# An antibody Fv against an Acidithiobacillus DUF4258 protein

The site on this DUF4258 domain-containing protein from Acidithiobacillus poses a mixed chemical problem. It is mostly loop, with a little strand and helix, and it sets aromatic side chains among charged groups and exposed backbone. An antibody has to cover the nonpolar surface while supplying partners for the polar atoms that it takes away from water.

Target sequence: MTIRGIAESTLDAVLRNPGQIVTVKNGLVAYQSVVFSDTGPNMLIRVIVTHGELPLRVVTVYQTSKITKYWRAS

Starting Fv: VH: EVQLQQSGAELVRPGASVKLSCTASGFTFTKTYMHWVKQRPEQGLEWIGRINVMRGIIRYAPKFQDKATITADTSSNTAYLQLSSLTSEDTAVYYCTRIPLYRDDGMDYWGQGTTLTVSS VL: DIQMTQTTSSLSASLGDRVTISCRASQDVDDHLNWYQQKPDGTVKLLIYYADNLESGVPSRFSGSGSGTDYSLTISNLEQEDIATYFCQQVRSLPYTFGGGTKVEIK

The two are predicted to dock like this:
């Protein structure tokens, strides 16, 4: 099963072991990871969930090649 | 400060091999791609290939698949380009450059270039 | 392979001029397009990434525009230090490819 072109297994992997967890507007949190491509642009997978308790409630999922816009530098 | 320091100029004979080096400082070497680019006056810039230093995955342009070998040594923060069976067509300036893994693709820092001359 | 074409190999302009350099891709690169400056001494700098994003530390007189297969680099107010060769590069798919370069000179 895919959501917006993102496999459910990829969604689950990002939720289980995110590269970063960042706060977004309106009390939402993004679990996000970079997926490295061998042929095209790298993609950031962002899973937007409600701020709070388990189980996490997914509000939306998307991917973007604009990694610098969302990835916190460390 | 980010720096990519390349090895010095090379003068080699046809048929030999050469190994060029690129030593990185000022950033986390394992959080980058390292790329190699060839420049000849009449041919412009040609992308040779890259290594994802974190994952160890290497990709080459088809033209260089049988010519070039890219490696990296994380203990010395050094990327290497080995060129085999040298001919006059390999005479060029070779640049190393990086693309950080966690940003949009852009070769944001370049080494100074290494001039390779293949001559009898 | 995606071919990148810069049809103007050399151009001359006066200090203060607005200069536009064109770059065409053989197929859609979806804004995965960079611009580089190479000074006469061989030094290479990234100017623009992802078609129109200015790299940190690059003067604001540089800008990128375009989409699809047609892209441009504009220098709004040419300065002496802008004497260089400018290359576009697609990073949409491997192998990455560069345009042939456009040399900018002061007349």
């Amino acid at each position: 099963m895919t959501i917006r072109g993102i496999a459910e297994s990829t969604l689950d992997a990002v939720l289980r072991n995110p590269g970063q967890i960042v706060t977004v507007k309106n009390g939402l949190v993004a679990y996000q990871s970079v997926v490295f491509s061998d042929t095209g642009p790298n993609m950031l997978i962002r899973v937007i969930v409600t701020h709070g308790e388990l189980p996490l409630r997914v509000v939306t999922v998307y991917q973007t090649s604009k990694i610098t816009k969302y990835w916190r530098a460390s | 400060e980010v720096q990519l320091q390349q090895s010095g100029a090379e003068l080699v004979r046809p048929g030999a091999s050469v190994k060029l080096s690129c030593t990185a400082s000022g950033f986390t070497f394992t959080k980058t791609y390292m790329h190699w680019v060839k420049q000849r006056p009449e041919q412009g810039l040609e992308w040779i290939g890259r290594i994802n230093v974190m994952r160890g995955i290497i990709r080459y342009a088809p033209k260089f698949q049988d010519k070039a070998t890219i490696t990296a040594d994380t203990s010395s923060n050094t990327a290497y380009l080995q060129l085999s069976s040298l001919t006059s067509e390999d005479t060029a300036v070779y640049y190393c450059t990086r693309i950080p893994l966690y940003r949009d693709d852009g070769m944001d820092y370049w080494g100074q270039g290494t001039t390779l001359t293949v001559s009898s | 392979d995606i071919q990148m074409t810069q049809t103007t190999s050399s151009l001359s302009a006066s200090l203060g001029d607005r200069v536009t350099i064109s770059c065409r891709a053989s197929q859609d690169v979806d804004d995965h397009l960079n611009w580089y400056q190479q000074k006469p001494d061989g030094t290479v700098k990234l100017l623009i990434y992802y078609a129109d994003n200015l790299e940190s530390g690059v003067p604001s007189r540089f800008s990128g525009s375009g989409s699809g297969t047609d892209y441009s680099l504009t220098i709004s107010n040419l300065e002496q230090e802008d004497i260089a060769t400018y290359f576009c590069q697609q990073v949409r798919s491997l192998p990455y490819t560069f345009g042939g370069g456009t040399k900018v000179e002061i007349k």

All structures and binding effects described here are computed, not measured. HC and LC mark the antibody's heavy and light chains, each numbered sequentially rather than by an antibody scheme. Residues without a chain label belong to the target.

In the starting model, HC M54, HC R55, HC L101 and HC Y102 gather around F36. HC Y33, HC R50, HC R59, LC H32 and LC L94 line the loop from S37 to N42, while HC R103, HC D104 and LC Y50 face the stretch from S65 to T68. Each mutant is built on and compared with the baseline, the best design up to that point.

## CDR-H3 between F36 and T68

HC Y102→D is strongly disfavored by the calculation. The tyrosine in this CDR-H3 position lies against V34, F36 and W71, whereas the aspartate mutant has no reliably modelled binding pose. A short, charged side chain probably cannot cover this nonpolar patch, and would be costly to bury there.

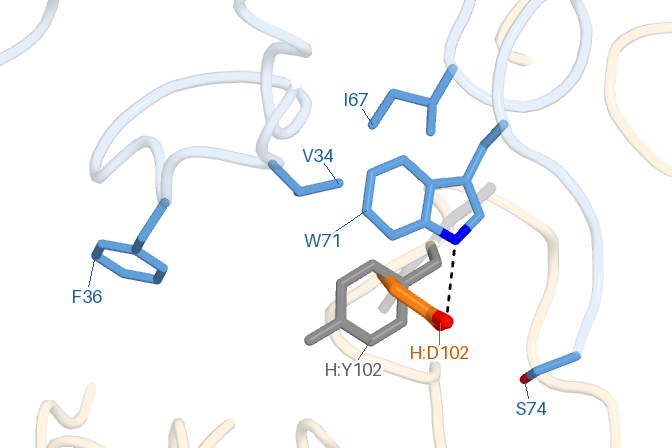
HC Y102→D near V34, F36 and W71, with the old side chain in gray, the new one in orange and target residues in blue. Throughout, dashed lines are the polar contacts of just the one model drawn; the text follows the consensus of the predictions, so the two can differ.

With HC L101→P + HC R103→K, the modelled interaction gets much weaker. The leucine rests on F36 and the arginine on T68, but the mutant cannot be placed with confidence. Proline restricts the backbone and lysine keeps the charge, so proline is the likelier culprit, although the pair does not separate them.

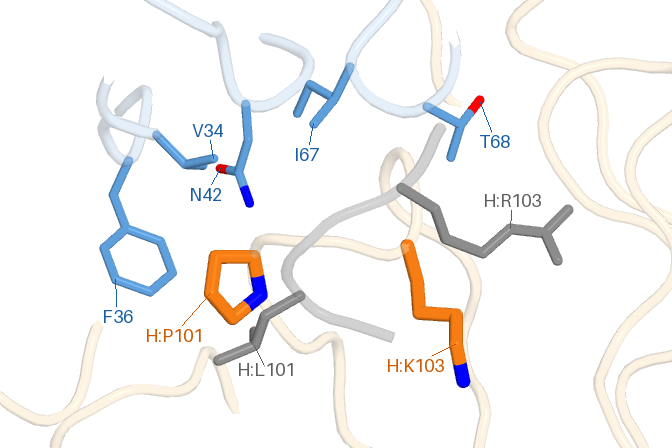
HC L101→P + HC R103→K, shown with F36, N42 and T68.

HC Y102→P is a far poorer predicted binder, again without a dependable pose. Proline is nonpolar but cannot reach across V34, F36 and W71 as tyrosine does, and it may distort the loop. Together with the aspartate result, this suggests that the patch needs a large ring.

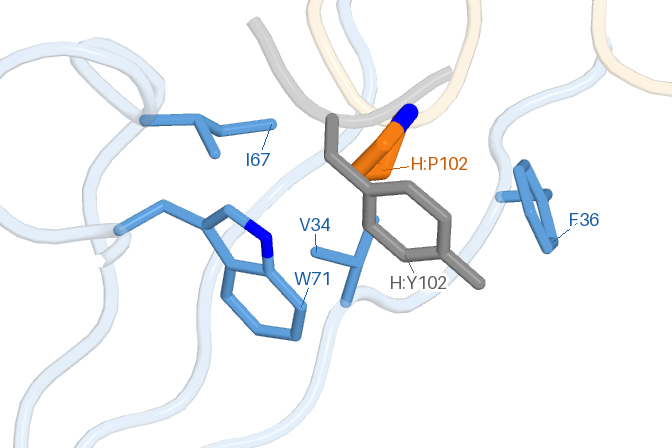
HC Y102→P beside V34, F36 and W71.

HC D104→K is predicted to destabilize the complex severely. The aspartate sits against K66 and T68 and hydrogen-bonds to the backbone of I67 and T68, at the start of a helix. Such backbone typically offers NH groups that suit a carboxylate. Lysine cannot accept those bonds and brings positive charge toward K66, which may be why no convincing pose emerges.

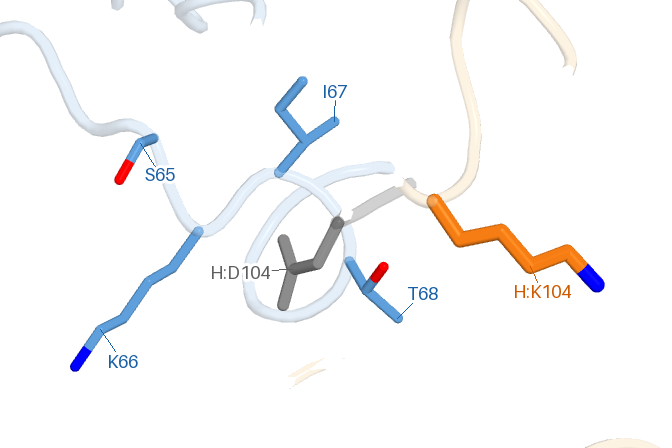
HC D104→K with the target segment from S65 to T68.

## Around P41

HC D105→S is favored by the calculation and joins the baseline. This CDR-H3 aspartate only grazes P41 and N42, and the serine makes no lasting target contact, so the contacts do not explain the gain. Removing a charge with no clear partner on the target is one possible benefit.

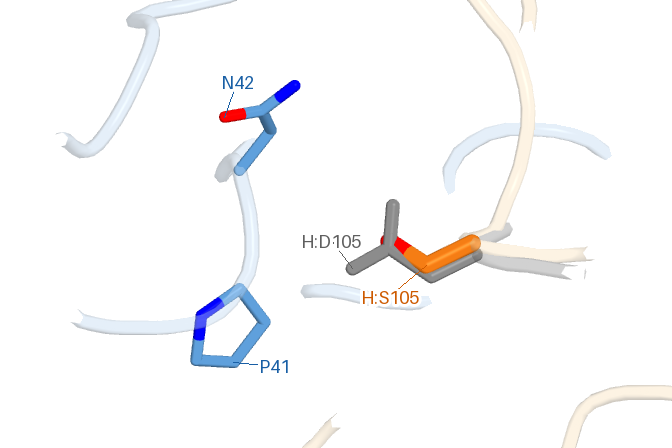
HC D105→S next to P41 and N42.

LC R92→N, in CDR-L3, gives a better predicted binder and is also carried forward. Both side chains merely brush T39, G40 and P41. No new bond accounts for the result, but a small neutral amide may be easier to accommodate beside this uncharged stretch than a long cation.

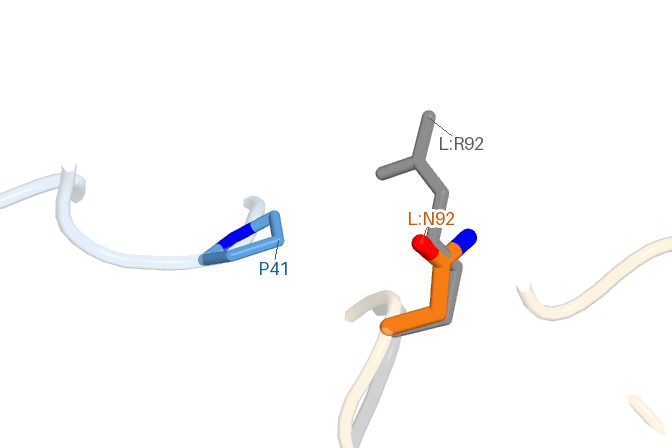
LC R92→N near P41.

## Facing T68, N42 and D38

For HC R103→G + HC D104→W, the modelled interaction gets far weaker. In this baseline the arginine hardly meets I67 and T68, while the aspartate lies on K66 and bonds to their backbone. The mutant has no trustworthy pose. Tryptophan puts bulk in place of the carboxylate and glycine may loosen the loop, so either could contribute.

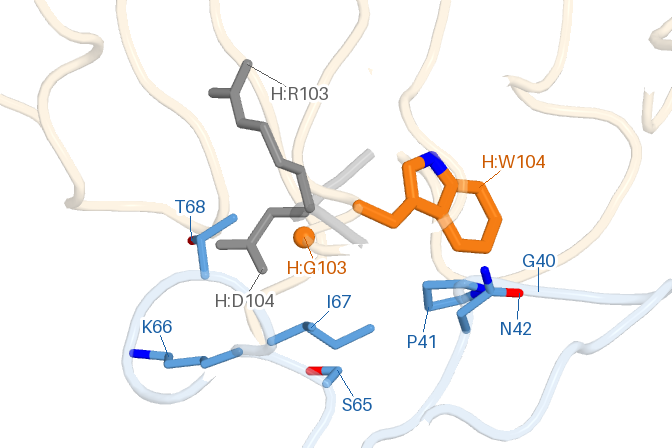
HC R103→G + HC D104→W amid P41, N42, K66, I67 and T68.

The calculation heavily disfavors HC Y33→Q + HC R103→I. The CDR-H1 tyrosine both leans on N42 and hydrogen-bonds to it, whereas the arginine has only marginal contact with I67 and T68. Glutamine can form hydrogen bonds but lacks the ring's shape and reach. With the pose uncertain and both positions changed, the loss cannot be assigned to either.

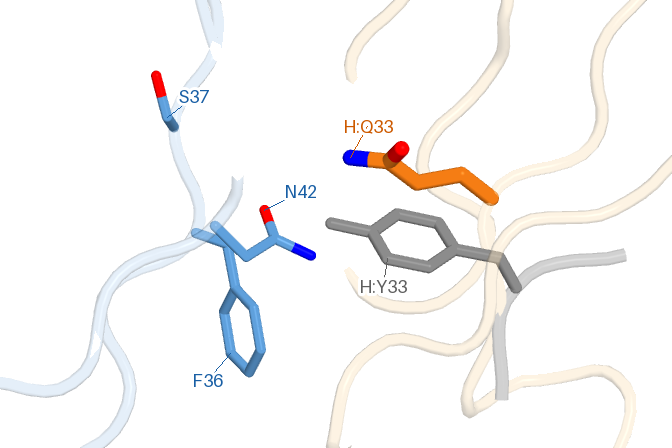
HC Y33→Q, shown with F36, S37 and N42.

HC R59→K leaves predicted binding about the same, and the baseline keeps arginine. This CDR-H2 residue packs against D38 and forms a salt bridge with it. Lysine retains the packing without the bridge, which suggests that the ion pair contributes little overall.

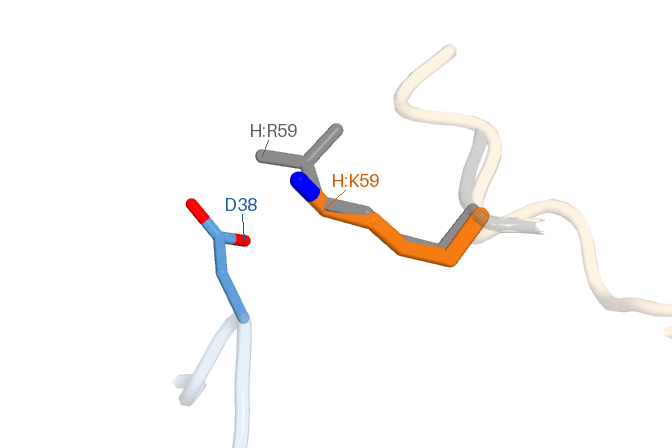
HC R59→K opposite D38.

HC Y33→G is predicted to destabilize the complex. Glycine gives up the hydrogen bond and packing with N42, and elsewhere LC Y50 loses its packing against S65. This single mutation supports a real role for the tyrosine, perhaps including holding the Fv in register across the site.

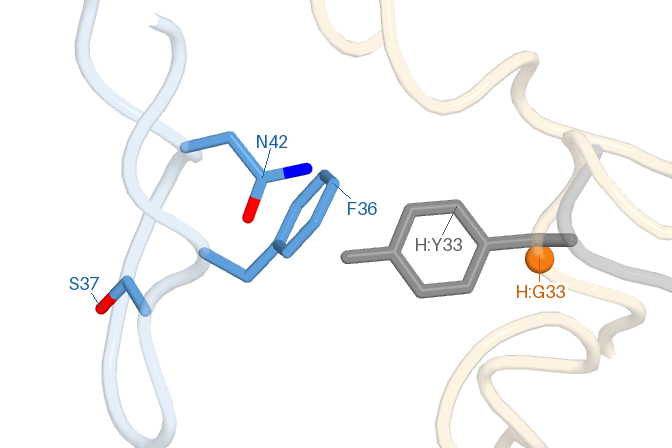
HC Y33→G with F36, S37 and N42.

HC R59→N is predicted to stabilize the complex and enters the baseline. The salt bridge and packing with D38 give way to a hydrogen bond, and LC L94 now also rests against D38. As the lysine mutant hinted, the bridge is dispensable. The shorter amide seems to satisfy D38 while letting it settle against the light chain.

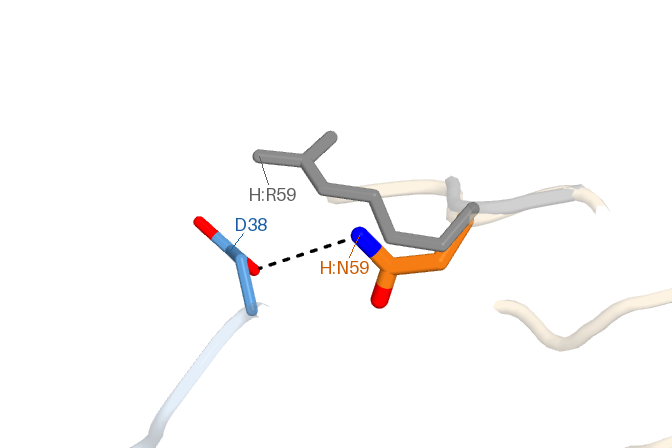
HC R59→N facing D38.

## The helix start and CDR-L3

HC D104→E makes no appreciable difference to the modelled interaction and is not adopted here. Glutamate keeps the hydrogen bonds to the I67 and T68 backbone and to the T68 side chain, and adds packing on I67. However, LC H32 loses its hydrogen bond and packing with S65, and LC Y50 loses its packing there. The longer carboxylate appears to do the same job, with gains and losses roughly cancelling.

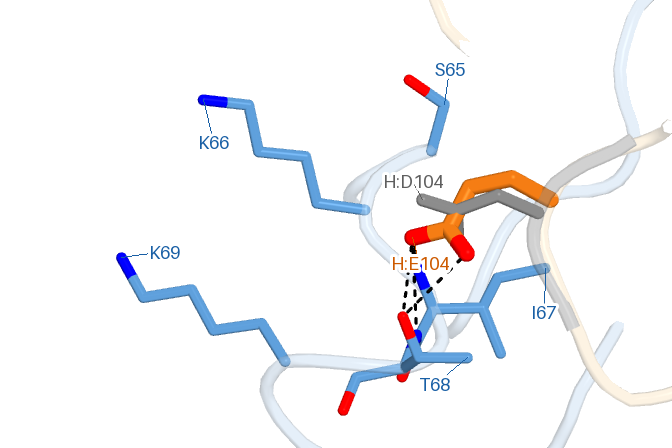
HC D104→E alongside S65, K66, I67, T68 and K69.

LC N92→R, which restores the starting residue, is a poorer predicted binder. The arginine now lies against P41, where asparagine makes only glancing contact, but both LC H32 and LC Y50 lose their packing on S65. The added contact may come at the cost of shifting the light chain, and the result agrees with the earlier preference for asparagine.

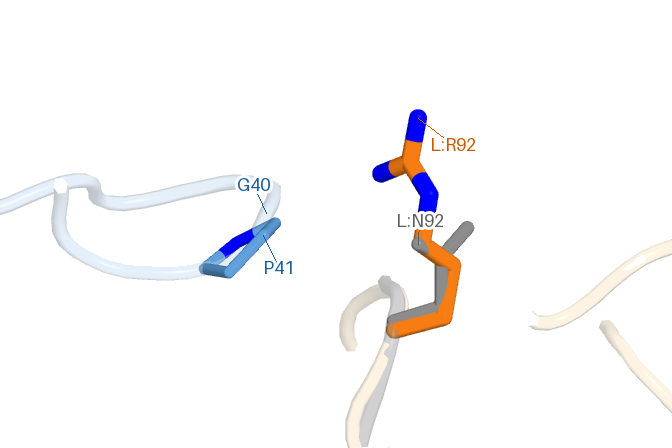
LC N92→R beside G40 and P41.

HC D104→N + LC S93→Q is strongly disfavored by the calculation. The asparagine gives up the bonds to I67 and T68, bonding instead to the backbone of N42 and S65 and packing against P41, N42 and I67. HC R103 gains packing on T68, while LC Y50 loses it on S65. The CDR-L3 glutamine, like the serine before it, only skims T39 and G40. The rearrangement points toward the missing carboxylate as the cause, though neither mutation is tested alone.

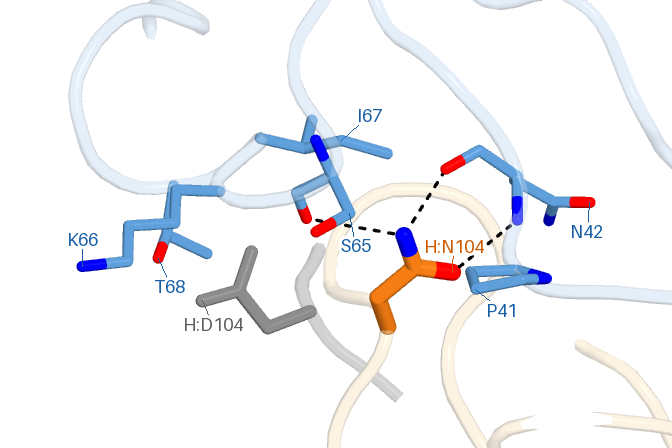
HC D104→N between P41, N42 and the segment from S65 to T68.

## Along the F36 to P41 loop

With HC I57→L, the modelled interaction gets weaker. Both isomers sit at the fringe of D38, so target contacts offer no explanation. The β-branched isoleucine may support the shape of CDR-H2 better.

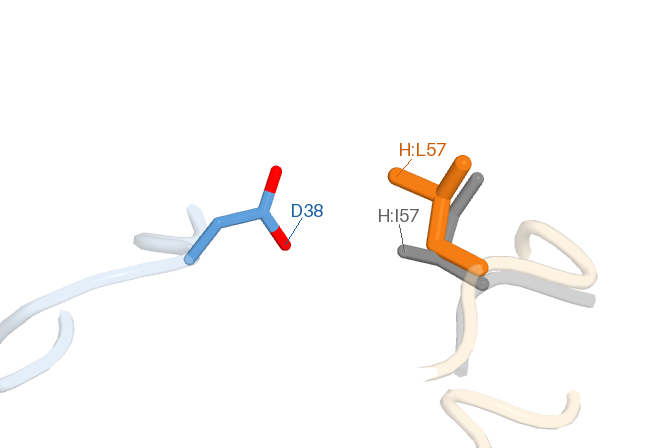
HC I57→L near D38.

HC D104→E + LC V91→W is a better predicted binder, and both mutations pass into the baseline. Glutamate preserves the packing on K66 and T68 and the hydrogen bonds at the helix start. In CDR-L3, the valine has no persistent target contact, but tryptophan reaches P41, and a proline ring is a good partner for an aromatic face. Because glutamate alone is neutral on the same baseline, the tryptophan probably supplies the gain.

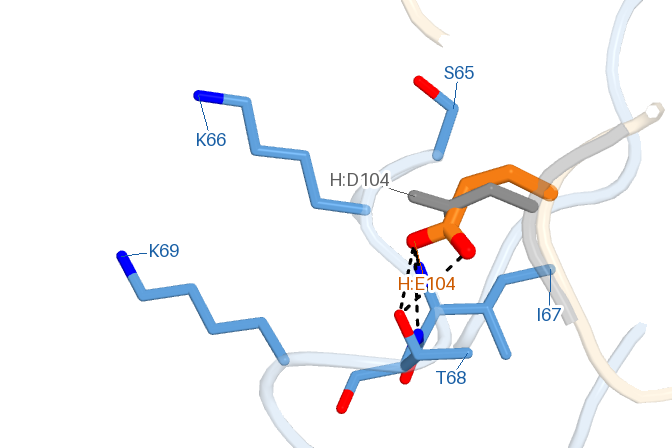
HC D104→E, shown with S65, K66, I67, T68 and K69.

HC L101→W + LC S93→H is predicted to destabilize the complex. Tryptophan still contacts F36 as leucine does, and HC Y33 gains contact with it, but HC M54 and HC Y102 both lose theirs. The histidine remains as peripheral to T39 and G40 as the serine. Crowding around F36 by the larger ring is a plausible reading, although an effect of the histidine cannot be excluded.

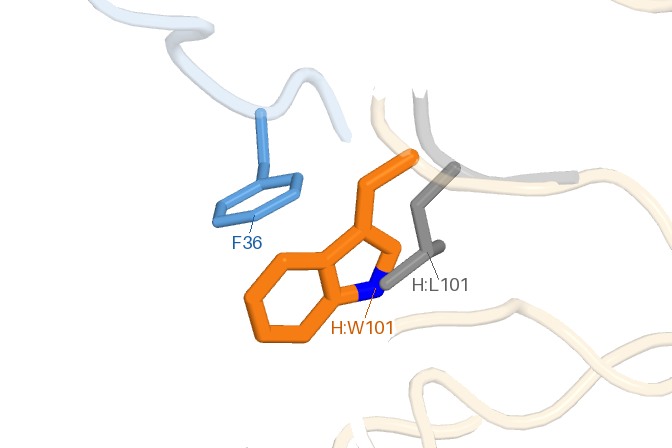
HC L101→W against F36.

## The resulting complex

The best design carries HC R59→N + HC D104→E + HC D105→S + LC V91→W + LC R92→N. It is a far better predicted binder than the starting Fv, and its interface is modelled with confidence.

Final Fv: VH: EVQLQQSGAELVRPGASVKLSCTASGFTFTKTYMHWVKQRPEQGLEWIGRINVMRGIINYAPKFQDKATITADTSSNTAYLQLSSLTSEDTAVYYCTRIPLYRESGMDYWGQGTTLTVSS VL: DIQMTQTTSSLSASLGDRVTISCRASQDVDDHLNWYQQKPDGTVKLLIYYADNLESGVPSRFSGSGSGTDYSLTISNLEQEDIATYFCQQWNSLPYTFGGGTKVEIK

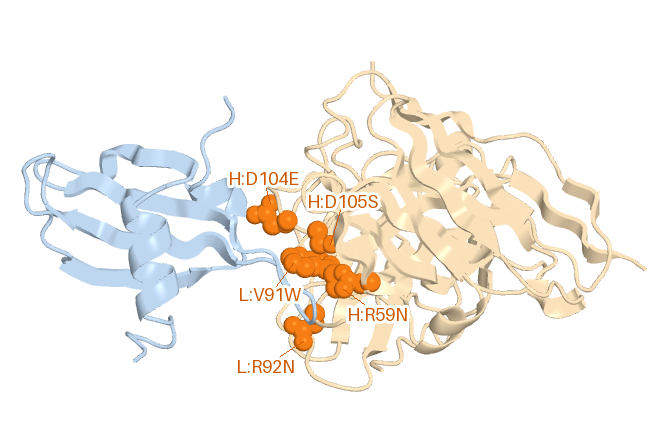
The whole final complex, with the target in pale blue, the Fv in pale orange and side chains that differ from the start as orange spheres.

## What the target asks of a binder

The predictions favor a large aromatic side chain at HC 102, spanning V34, F36 and W71, and a carboxylate at HC 104 for the backbone of I67 and T68. Aspartate and glutamate both serve there. Around F36 they favor keeping leucine at HC 101, alongside HC M54 and HC R55.

Along the neighboring loop, the calculation prefers tyrosine at HC 33 for N42, a short neutral amide at HC 59 for D38 and, most likely, tryptophan at LC 91 for P41. Small uncharged residues are favored at HC 105 and LC 92, and isoleucine over leucine at HC 57. The final model also retains HC R50 bonded to the S37 backbone, LC L94 paired backbone to backbone with T39, and LC H32 and LC Y50 bonded to S65, though none of these is varied.

The predictions argue against aspartate or proline at HC 102, lysine at HC 104, glycine at HC 33 and arginine at LC 92. With less certainty, since the evidence comes from paired mutations, they also disfavor proline or tryptophan at HC 101 and asparagine or tryptophan at HC 104. A new contact is best judged together with whatever it displaces around F36 or S65.